The target is retinol-binding protein 2.

Target sequence: MTKDQNGTWEMESNENFEGYMKALDIDFATRKIAVRLTQTKIITQDGDNFKTKTNSTFRNYDLDFTVGVEFDEHTKGLDGRHVKTLVTWEGNTLVCVQKGEKENRGWKQWVEGDKLYLELTCGDQVCRQVFKKK

Starting minibinder: SKEETLESLFKRFESSDSKLMRKIIKNFIEGGVSEEKFKSNLELAKLIKEVFLELYEEHKDEDVKAFVDFFEKFIEEQ

In silico complex, binder last:
């Protein structure tokens, strides 16, 4: 496994995105639209500095961070909350904790070969996404 | 009859009596939904229409019907 996550990644699968969105109190209409769409993730990485774009035909979300540096995140492209976000390395896996109203909120992201794996967590819900390098 | 734009629908229903509609409109506005996005992706417009049709059939809400009518006309005109 590698820490290099650079690339354009196209979604192959999206398990339990509905459950994750429900845990974030996202409305029925938005959930019905979002579960039918594929996402593209564009990652520009320089060491521990990340610039990420997650795009779909419905919504886009840009997230920039430096590993080890806590920042204020407005999840505008998702549930619209303000959280305190910290991303760290656990081996070659990015591990993110999003502190705020929702318990056990965060994500893990790692690369294996030409696949990028993203695990989104909120409460007791886990969404598992797989992307393939374009 | 009067032609409504997506912007005028958003403005009209930001103060809707329906909590569901207010939440949906808020999320759409925050997500940057626009008519220009639908011109470049007609399948998205069709998907949104299907979702609003489902809501209308379940709740029979006049505000939901207004969005159904908007998307139906928008799709037809493309």
């Amino acid at each position: 496994m590698t820490k290099d996550q650079n690339g354009t990644w196209e979604m192959e699968s999206n398990e339990n995105f509905e459950g994750y969105m429900k845990a974030l109190d996202i409305d029925f209409a938005t959930r019905k639209i979002a579960v039918r769409l594929t996402q593209t993730k564009i990652i520009t990485q320089d060491g521990d500095n990340f610039k990420t774009k997650t795009n779909s035909t419905f919504r886009n979300y840009d997230l920039d961070f430096t590993v080890g540096v806590e920042f204020d995140e407005h999840t505008k492209g998702l549930d619209g909350r303000h959280v305190k976000t910290l991303v760290t390395w656990e081996g070659n896996t990015l591990v993110c904790v999003q502190k705020g109203e929702k318990e056990n909120r965060g994500w893990k992201q790692w690369v294996e070969g030409d696949k990028l794996y993203l695990e989104l967590t909120c409460g007791d819900q886990v969404c598992r996404q797989v992307f393939k390098k374009k | 009859s009067k032609e409504e734009t997506l912007e005028s629908l958003f403005k009209r229903f930001e103060s809707s009596d329906s909590k569901l509609m207010r939440k949906i409109i808020k999320n759409f506005i925050e997500g940057g939904v626009s008519e220009e996005k639908f011109k470049s992706n007609l399948e998205l417009a069709k998907l949104i229409k299907e979702v609003f049709l489902e809501l209308y059939e379940e709740h029979k809400d006049e505000d939901v019907k207004a969005f159904v009518d908007f998307f139906e006309k928008f799709i037809e005109e493309q």

All structures and binding effects described here are computed, not measured.

## Variant 1: position 27

Mutating binder asparagine 27 to glutamate reduces predicted target engagement relative to the parent sequence, meaning the best design so far. In helix 2, Asn27 hydrogen-bonds to target Asp27 and makes a backbone hydrogen bond with target Arg59. The variant cannot be placed reliably on the target, so repulsion between the glutamate and Asp27 is only an inference.

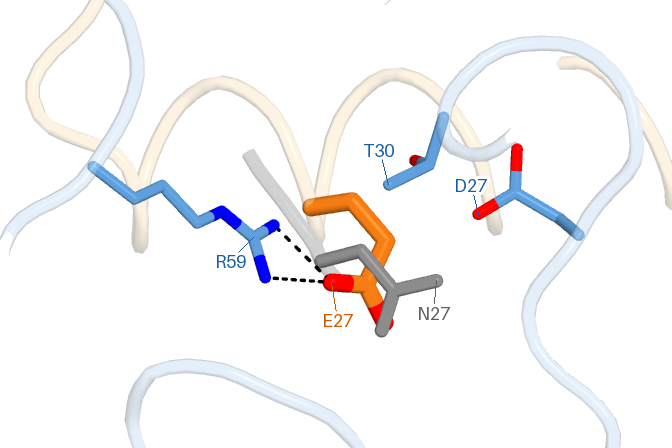
Asparagine 27 to glutamate, with the old side chain in gray, the new one in orange, and target Asp27, Thr30 and Arg59 in blue. Throughout, dashed lines are the polar contacts of just the one model drawn; the description keeps to bonds found in a majority of the models.

## Variant 2: position 47

With leucine 47 changed to glutamate, binding is predicted to be impaired. Leu47, in helix 4, rests against target Ile33, Arg36 and Leu37. The variant's binding mode is uncertain, but a carboxylate probably suits this largely nonpolar patch poorly, despite the nearby arginine.

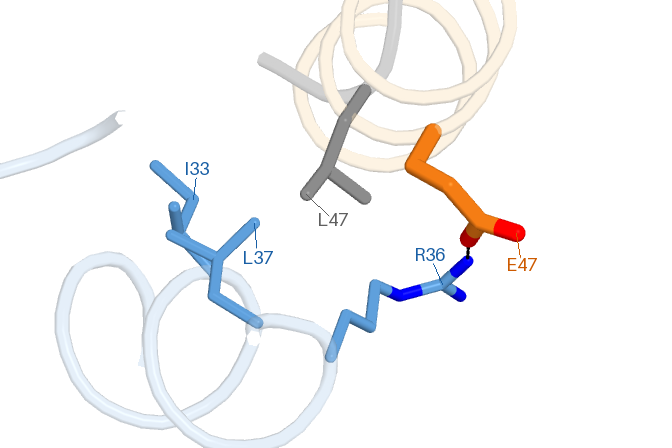
Leucine 47 to glutamate, with target Ile33, Arg36 and Leu37.

## Variant 3: position 24

With isoleucine 24 mutated to threonine, the binder is expected to prove about equivalent to the parent sequence. This helix 2 position exchanges packing against target Ala29 for a hydrogen bond to target Asp27. The two interactions may be of similar value, and isoleucine is retained.

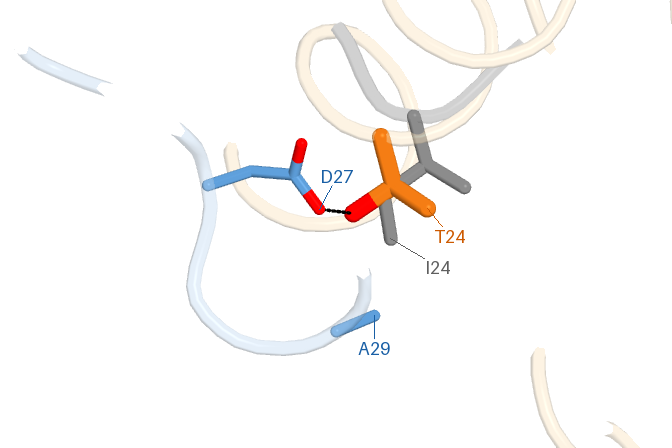
Isoleucine 24 to threonine, with target Asp27 and Ala29.

## Variant 4: position 71

If phenylalanine 71 is changed to leucine, the design is predicted to come out far ahead of the parent sequence. Neither residue at this helix 5 position touches the target consistently, and binder Leu44 loses its contact with target Thr57. The contacts do not explain the gain. Leu71 is carried forward.

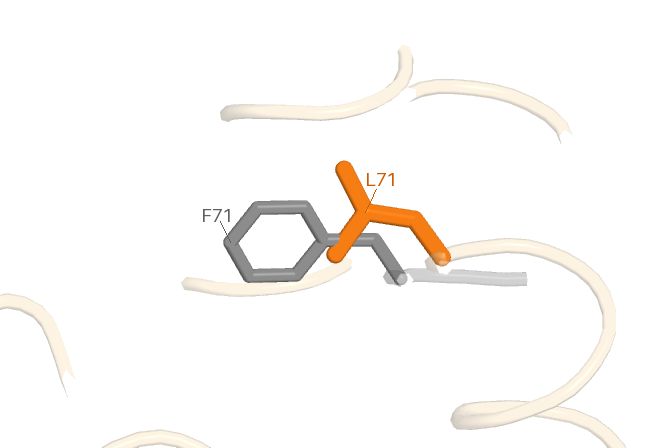
Phenylalanine 71 to leucine, with no target residue near enough to show.

## Variant 5: positions 27 and 31

Mutating asparagine 27 to arginine and glycine 31 to phenylalanine greatly strengthens predicted binding. Arg27 replaces the hydrogen bond to target Asp27 with a salt bridge, lies against target Thr30 and hydrogen-bonds to the backbone of target Leu78. One turn along helix 2, Gly31 only grazes target Phe58 and Arg59, whereas Phe31 packs against both and against Thr30, Gly77 and Leu78.

The ring appears to fill space that glycine leaves empty, while the arginine complements a negative charge. Their separate shares of the gain are not resolved here. Both join the parent sequence.

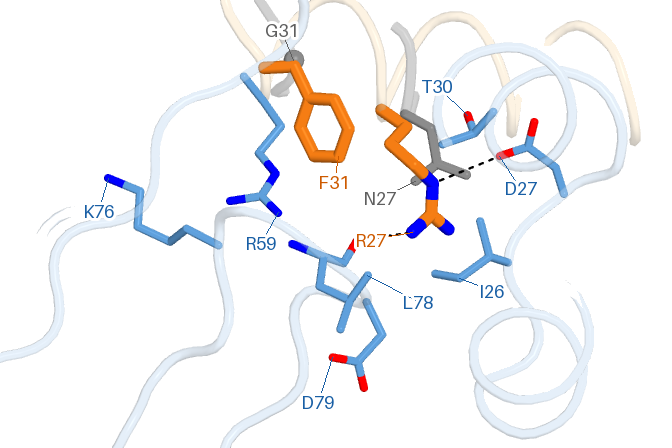
Asparagine 27 to arginine and glycine 31 to phenylalanine, with target residues including Asp27, Thr30, Arg59 and Leu78.

## Variant 6: position 2

Changing lysine 2 to proline gives computed target engagement comparable to that of the parent sequence. The position lies in the binder's N-terminal loop and has no persistent target contact with either residue, consistent with the neutral result. Lysine stays.

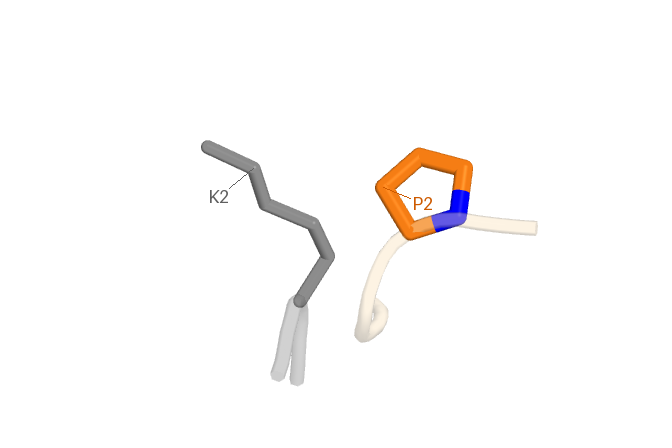
Lysine 2 to proline, with no target residue in range.

## Variant 7: position 51

When valine 51 is mutated to methionine, modelled binding is severely impaired. Val51, in helix 4, sits against Ala29, Lys32 and Ile33 on a helical part of the target. Methionine keeps Ala29 and Ile33 but loses Lys32. Elsewhere, binder Leu20 gains contact with target Phe28, while binder Ile24 and Leu47 lose target Asp27 and Ile33, respectively. The longer side chain may shift the binder at a site better sized for valine, which is kept.

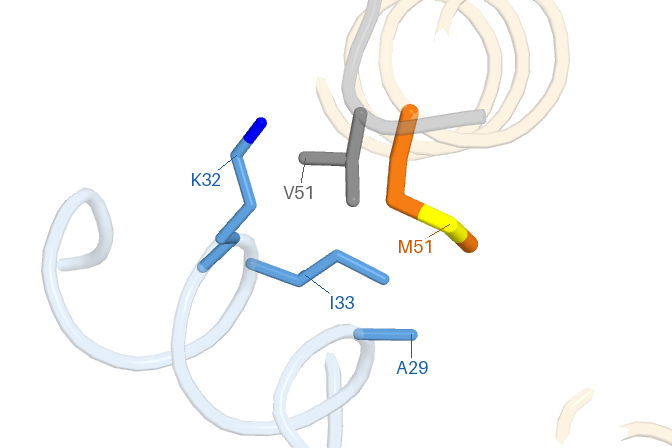
Valine 51 to methionine, with target Ala29, Lys32 and Ile33.

## Variant 8: position 33

With valine 33 changed to leucine, the design is expected to be a roughly equivalent binder. Either residue in this loop contacts target Phe58, although binder Leu55 loses target Phe28 in the variant. The site seems to tolerate a slightly larger aliphatic group without benefit, and the mutation is not adopted.

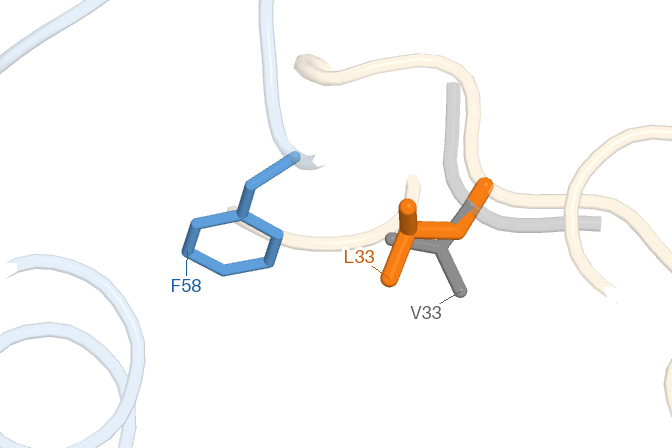
Valine 33 to leucine, with target Phe58.

## Variant 9: position 47

If leucine 47 is mutated to glutamine, the design is predicted to fall behind the parent sequence. Leucine's packing against target Ile33, Arg36 and Leu37 gives way to marginal contact with the last two. Since neutral glutamine and charged glutamate both fare worse, the site likely prefers a hydrophobic side chain.

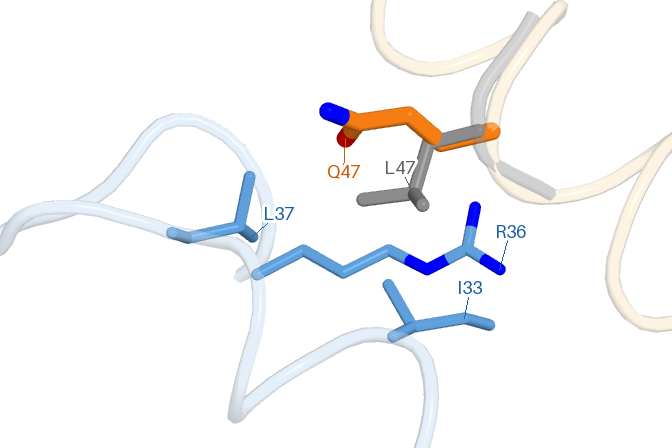
Leucine 47 to glutamine, with target Ile33, Arg36 and Leu37.

## Variant 10: positions 40 and 59

Mutating serine 40 to lysine and histidine 59 to valine leaves predicted binding essentially as it is. These binder positions, in helices 3 and 4, form no stable contact with the target before or after the change. Neither mutation is carried forward.

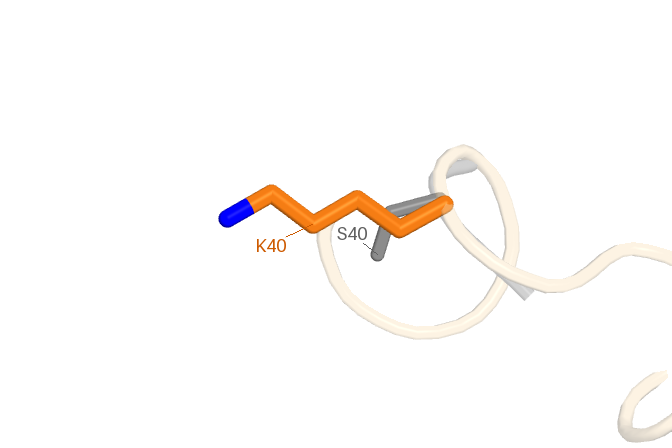
Serine 40 to lysine, with no target residue close enough to draw.

## Variant 11: positions 41 and 50

Changing asparagine 41 to threonine and glutamate 50 to tyrosine sharply reduces computed target engagement. Loop position 41 keeps its contact with target Thr57. In helix 4, Tyr50 lies against target Arg36 but cannot reproduce the salt bridge that Glu50 makes with it. Loss of that charge pair is a plausible cause, although neither mutation is examined alone.

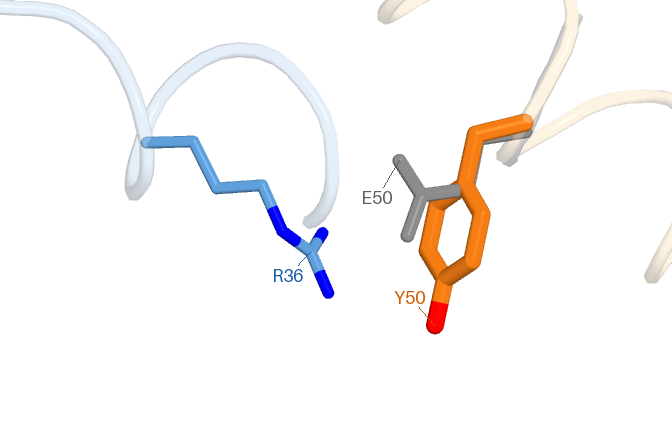
Glutamate 50 to tyrosine, with target Arg36.

## Variant 12: positions 27 and 31

Under the mutations arginine 27 to leucine and phenylalanine 31 to alanine, predicted binding is heavily impaired. Leu27 still touches target Thr30 but forms neither the salt bridge nor the hydrogen bond. Ala31 reaches only target Phe58, and binder Ile24 loses target Asp27. The decline may reflect lost polar bonds, lost packing or both.

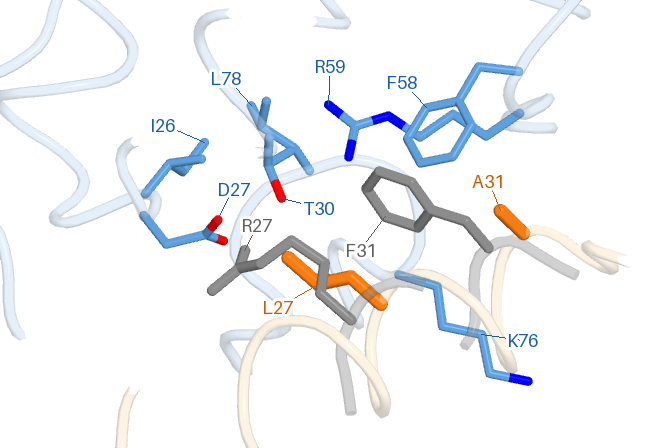
Arginine 27 to leucine and phenylalanine 31 to alanine, with target residues including Asp27, Thr30, Phe58 and Leu78.

## Variant 13: position 27

With arginine 27 mutated to tyrosine, the design is expected to prove a far inferior binder. Tyrosine merely brushes target Asp27, Thr30, Leu78 and Asp79, giving up the salt bridge to Asp27 and the hydrogen bond to Leu78. Because binder Phe31 is unchanged, this variant isolates position 27 and suggests that bulk cannot replace arginine's charge and flexible reach.

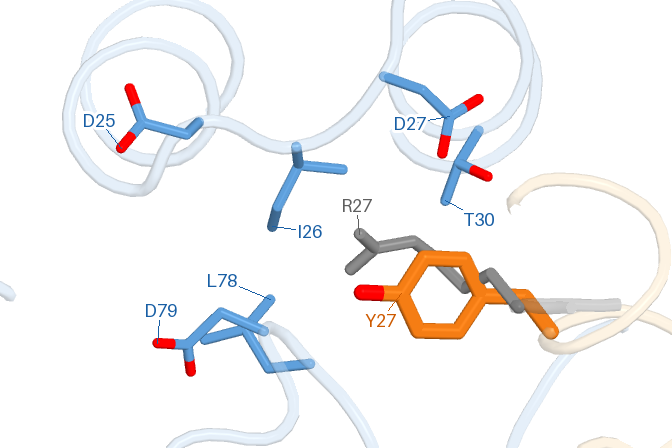
Arginine 27 to tyrosine, with target residues including Asp27, Thr30, Leu78 and Asp79.

## Variant 14: positions 31 and 44

If phenylalanine 31 is changed to leucine and leucine 44 to valine, the design is predicted to trail the parent sequence by a wide margin. Leu31 retains target Phe58, Arg59 and Gly77 but loses Thr30 and Leu78. In helix 4, Leu44 packs against target Phe58, whereas valine only skims it and Thr57. Both smaller side chains probably loosen the fit around this target loop, and their effects cannot be separated.

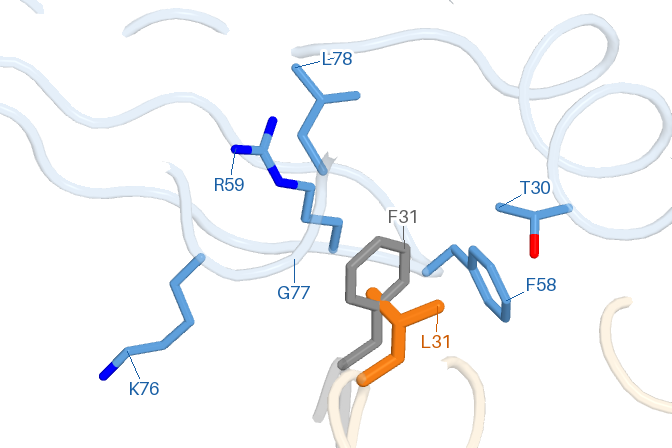
Phenylalanine 31 to leucine, with target Thr30, Phe58, Arg59, Lys76, Gly77 and Leu78.

## Variant 15: positions 20 and 51

Mutating leucine 20 to phenylalanine and valine 51 to methionine greatly weakens modelled binding. In the parent sequence, Leu20 of helix 2 scarcely reaches target Asp27, and Val51 contacts target Ala29, Lys32 and Ile33. No dependable arrangement emerges for the new complex. Met51 alone is already strongly unfavorable, and Phe20 does not rescue it.

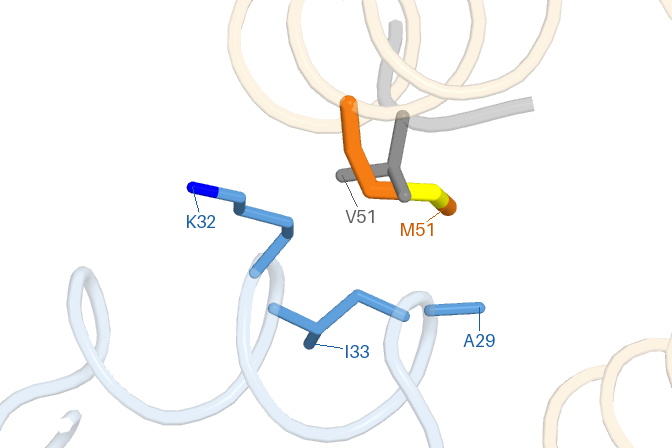
Valine 51 to methionine, with target Ala29, Lys32 and Ile33.

## Variant 16: positions 27 and 31

Changing arginine 27 to asparagine and phenylalanine 31 to lysine puts predicted target engagement far below that of the parent sequence. The variant's placement is too uncertain to assign contacts. It lacks both the arginine that pairs with target Asp27 and the ring that packs between the target's loops, and the lysine may also be repelled by target Arg59.

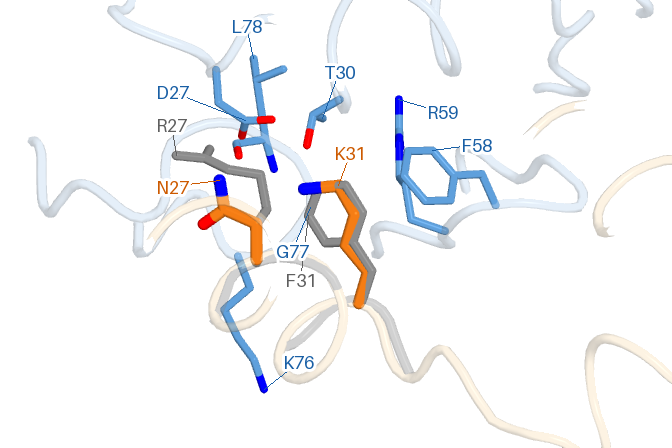
Arginine 27 to asparagine and phenylalanine 31 to lysine, laid onto the parent sequence's pose, with target residues including Asp27, Phe58, Arg59 and Leu78.

## Final design

The best design is variant 5, which carries phenylalanine 71 to leucine, asparagine 27 to arginine and glycine 31 to phenylalanine. It is predicted to bind far better than the starting minibinder, and its interface is modelled with confidence.

Final sequence: SKEETLESLFKRFESSDSKLMRKIIKRFIEFGVSEEKFKSNLELAKLIKEVFLELYEEHKDEDVKAFVDFLEKFIEEQ

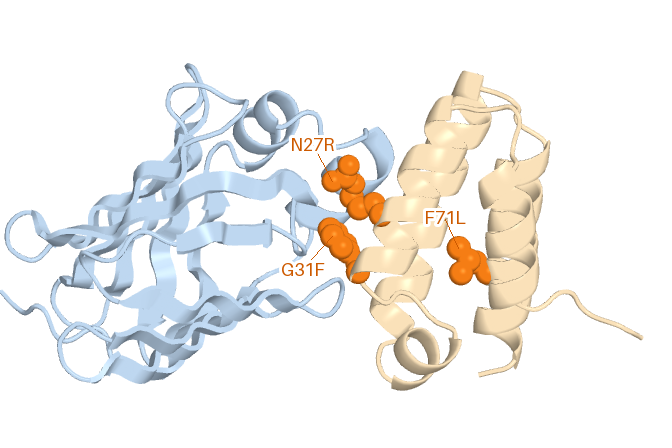
The final complex, with the target in pale blue, the binder in pale orange and the side chains that differ from the start as orange spheres.

## What the target wants from a binder

On binder helix 2, the predictions favor arginine at 27, bridging target Asp27 and the Leu78 backbone, and phenylalanine at 31, packed among target Thr30, Phe58, Arg59, Gly77 and Leu78. Nonpolar binder residues Phe28, Val33, Leu44 and Ile48 together cover target Phe58 and Ile33.

On helix 4, they favor hydrophobic leucine at 47, compact valine at 51 and probably glutamate at 50, opposite target Arg36. Binder Glu54 forms a similar salt bridge with target Lys32, though its importance is untested. Away from the interface, leucine is preferred to phenylalanine at 71 for reasons that remain unclear.

The predictions argue against glutamate or tyrosine at 27, polar residues at 47 and methionine at 51. Paired mutations also caution against replacing the ring at 31 or shortening Leu44. The substitutions tried at 2, 24, 33, 40 and 59 make little predicted difference.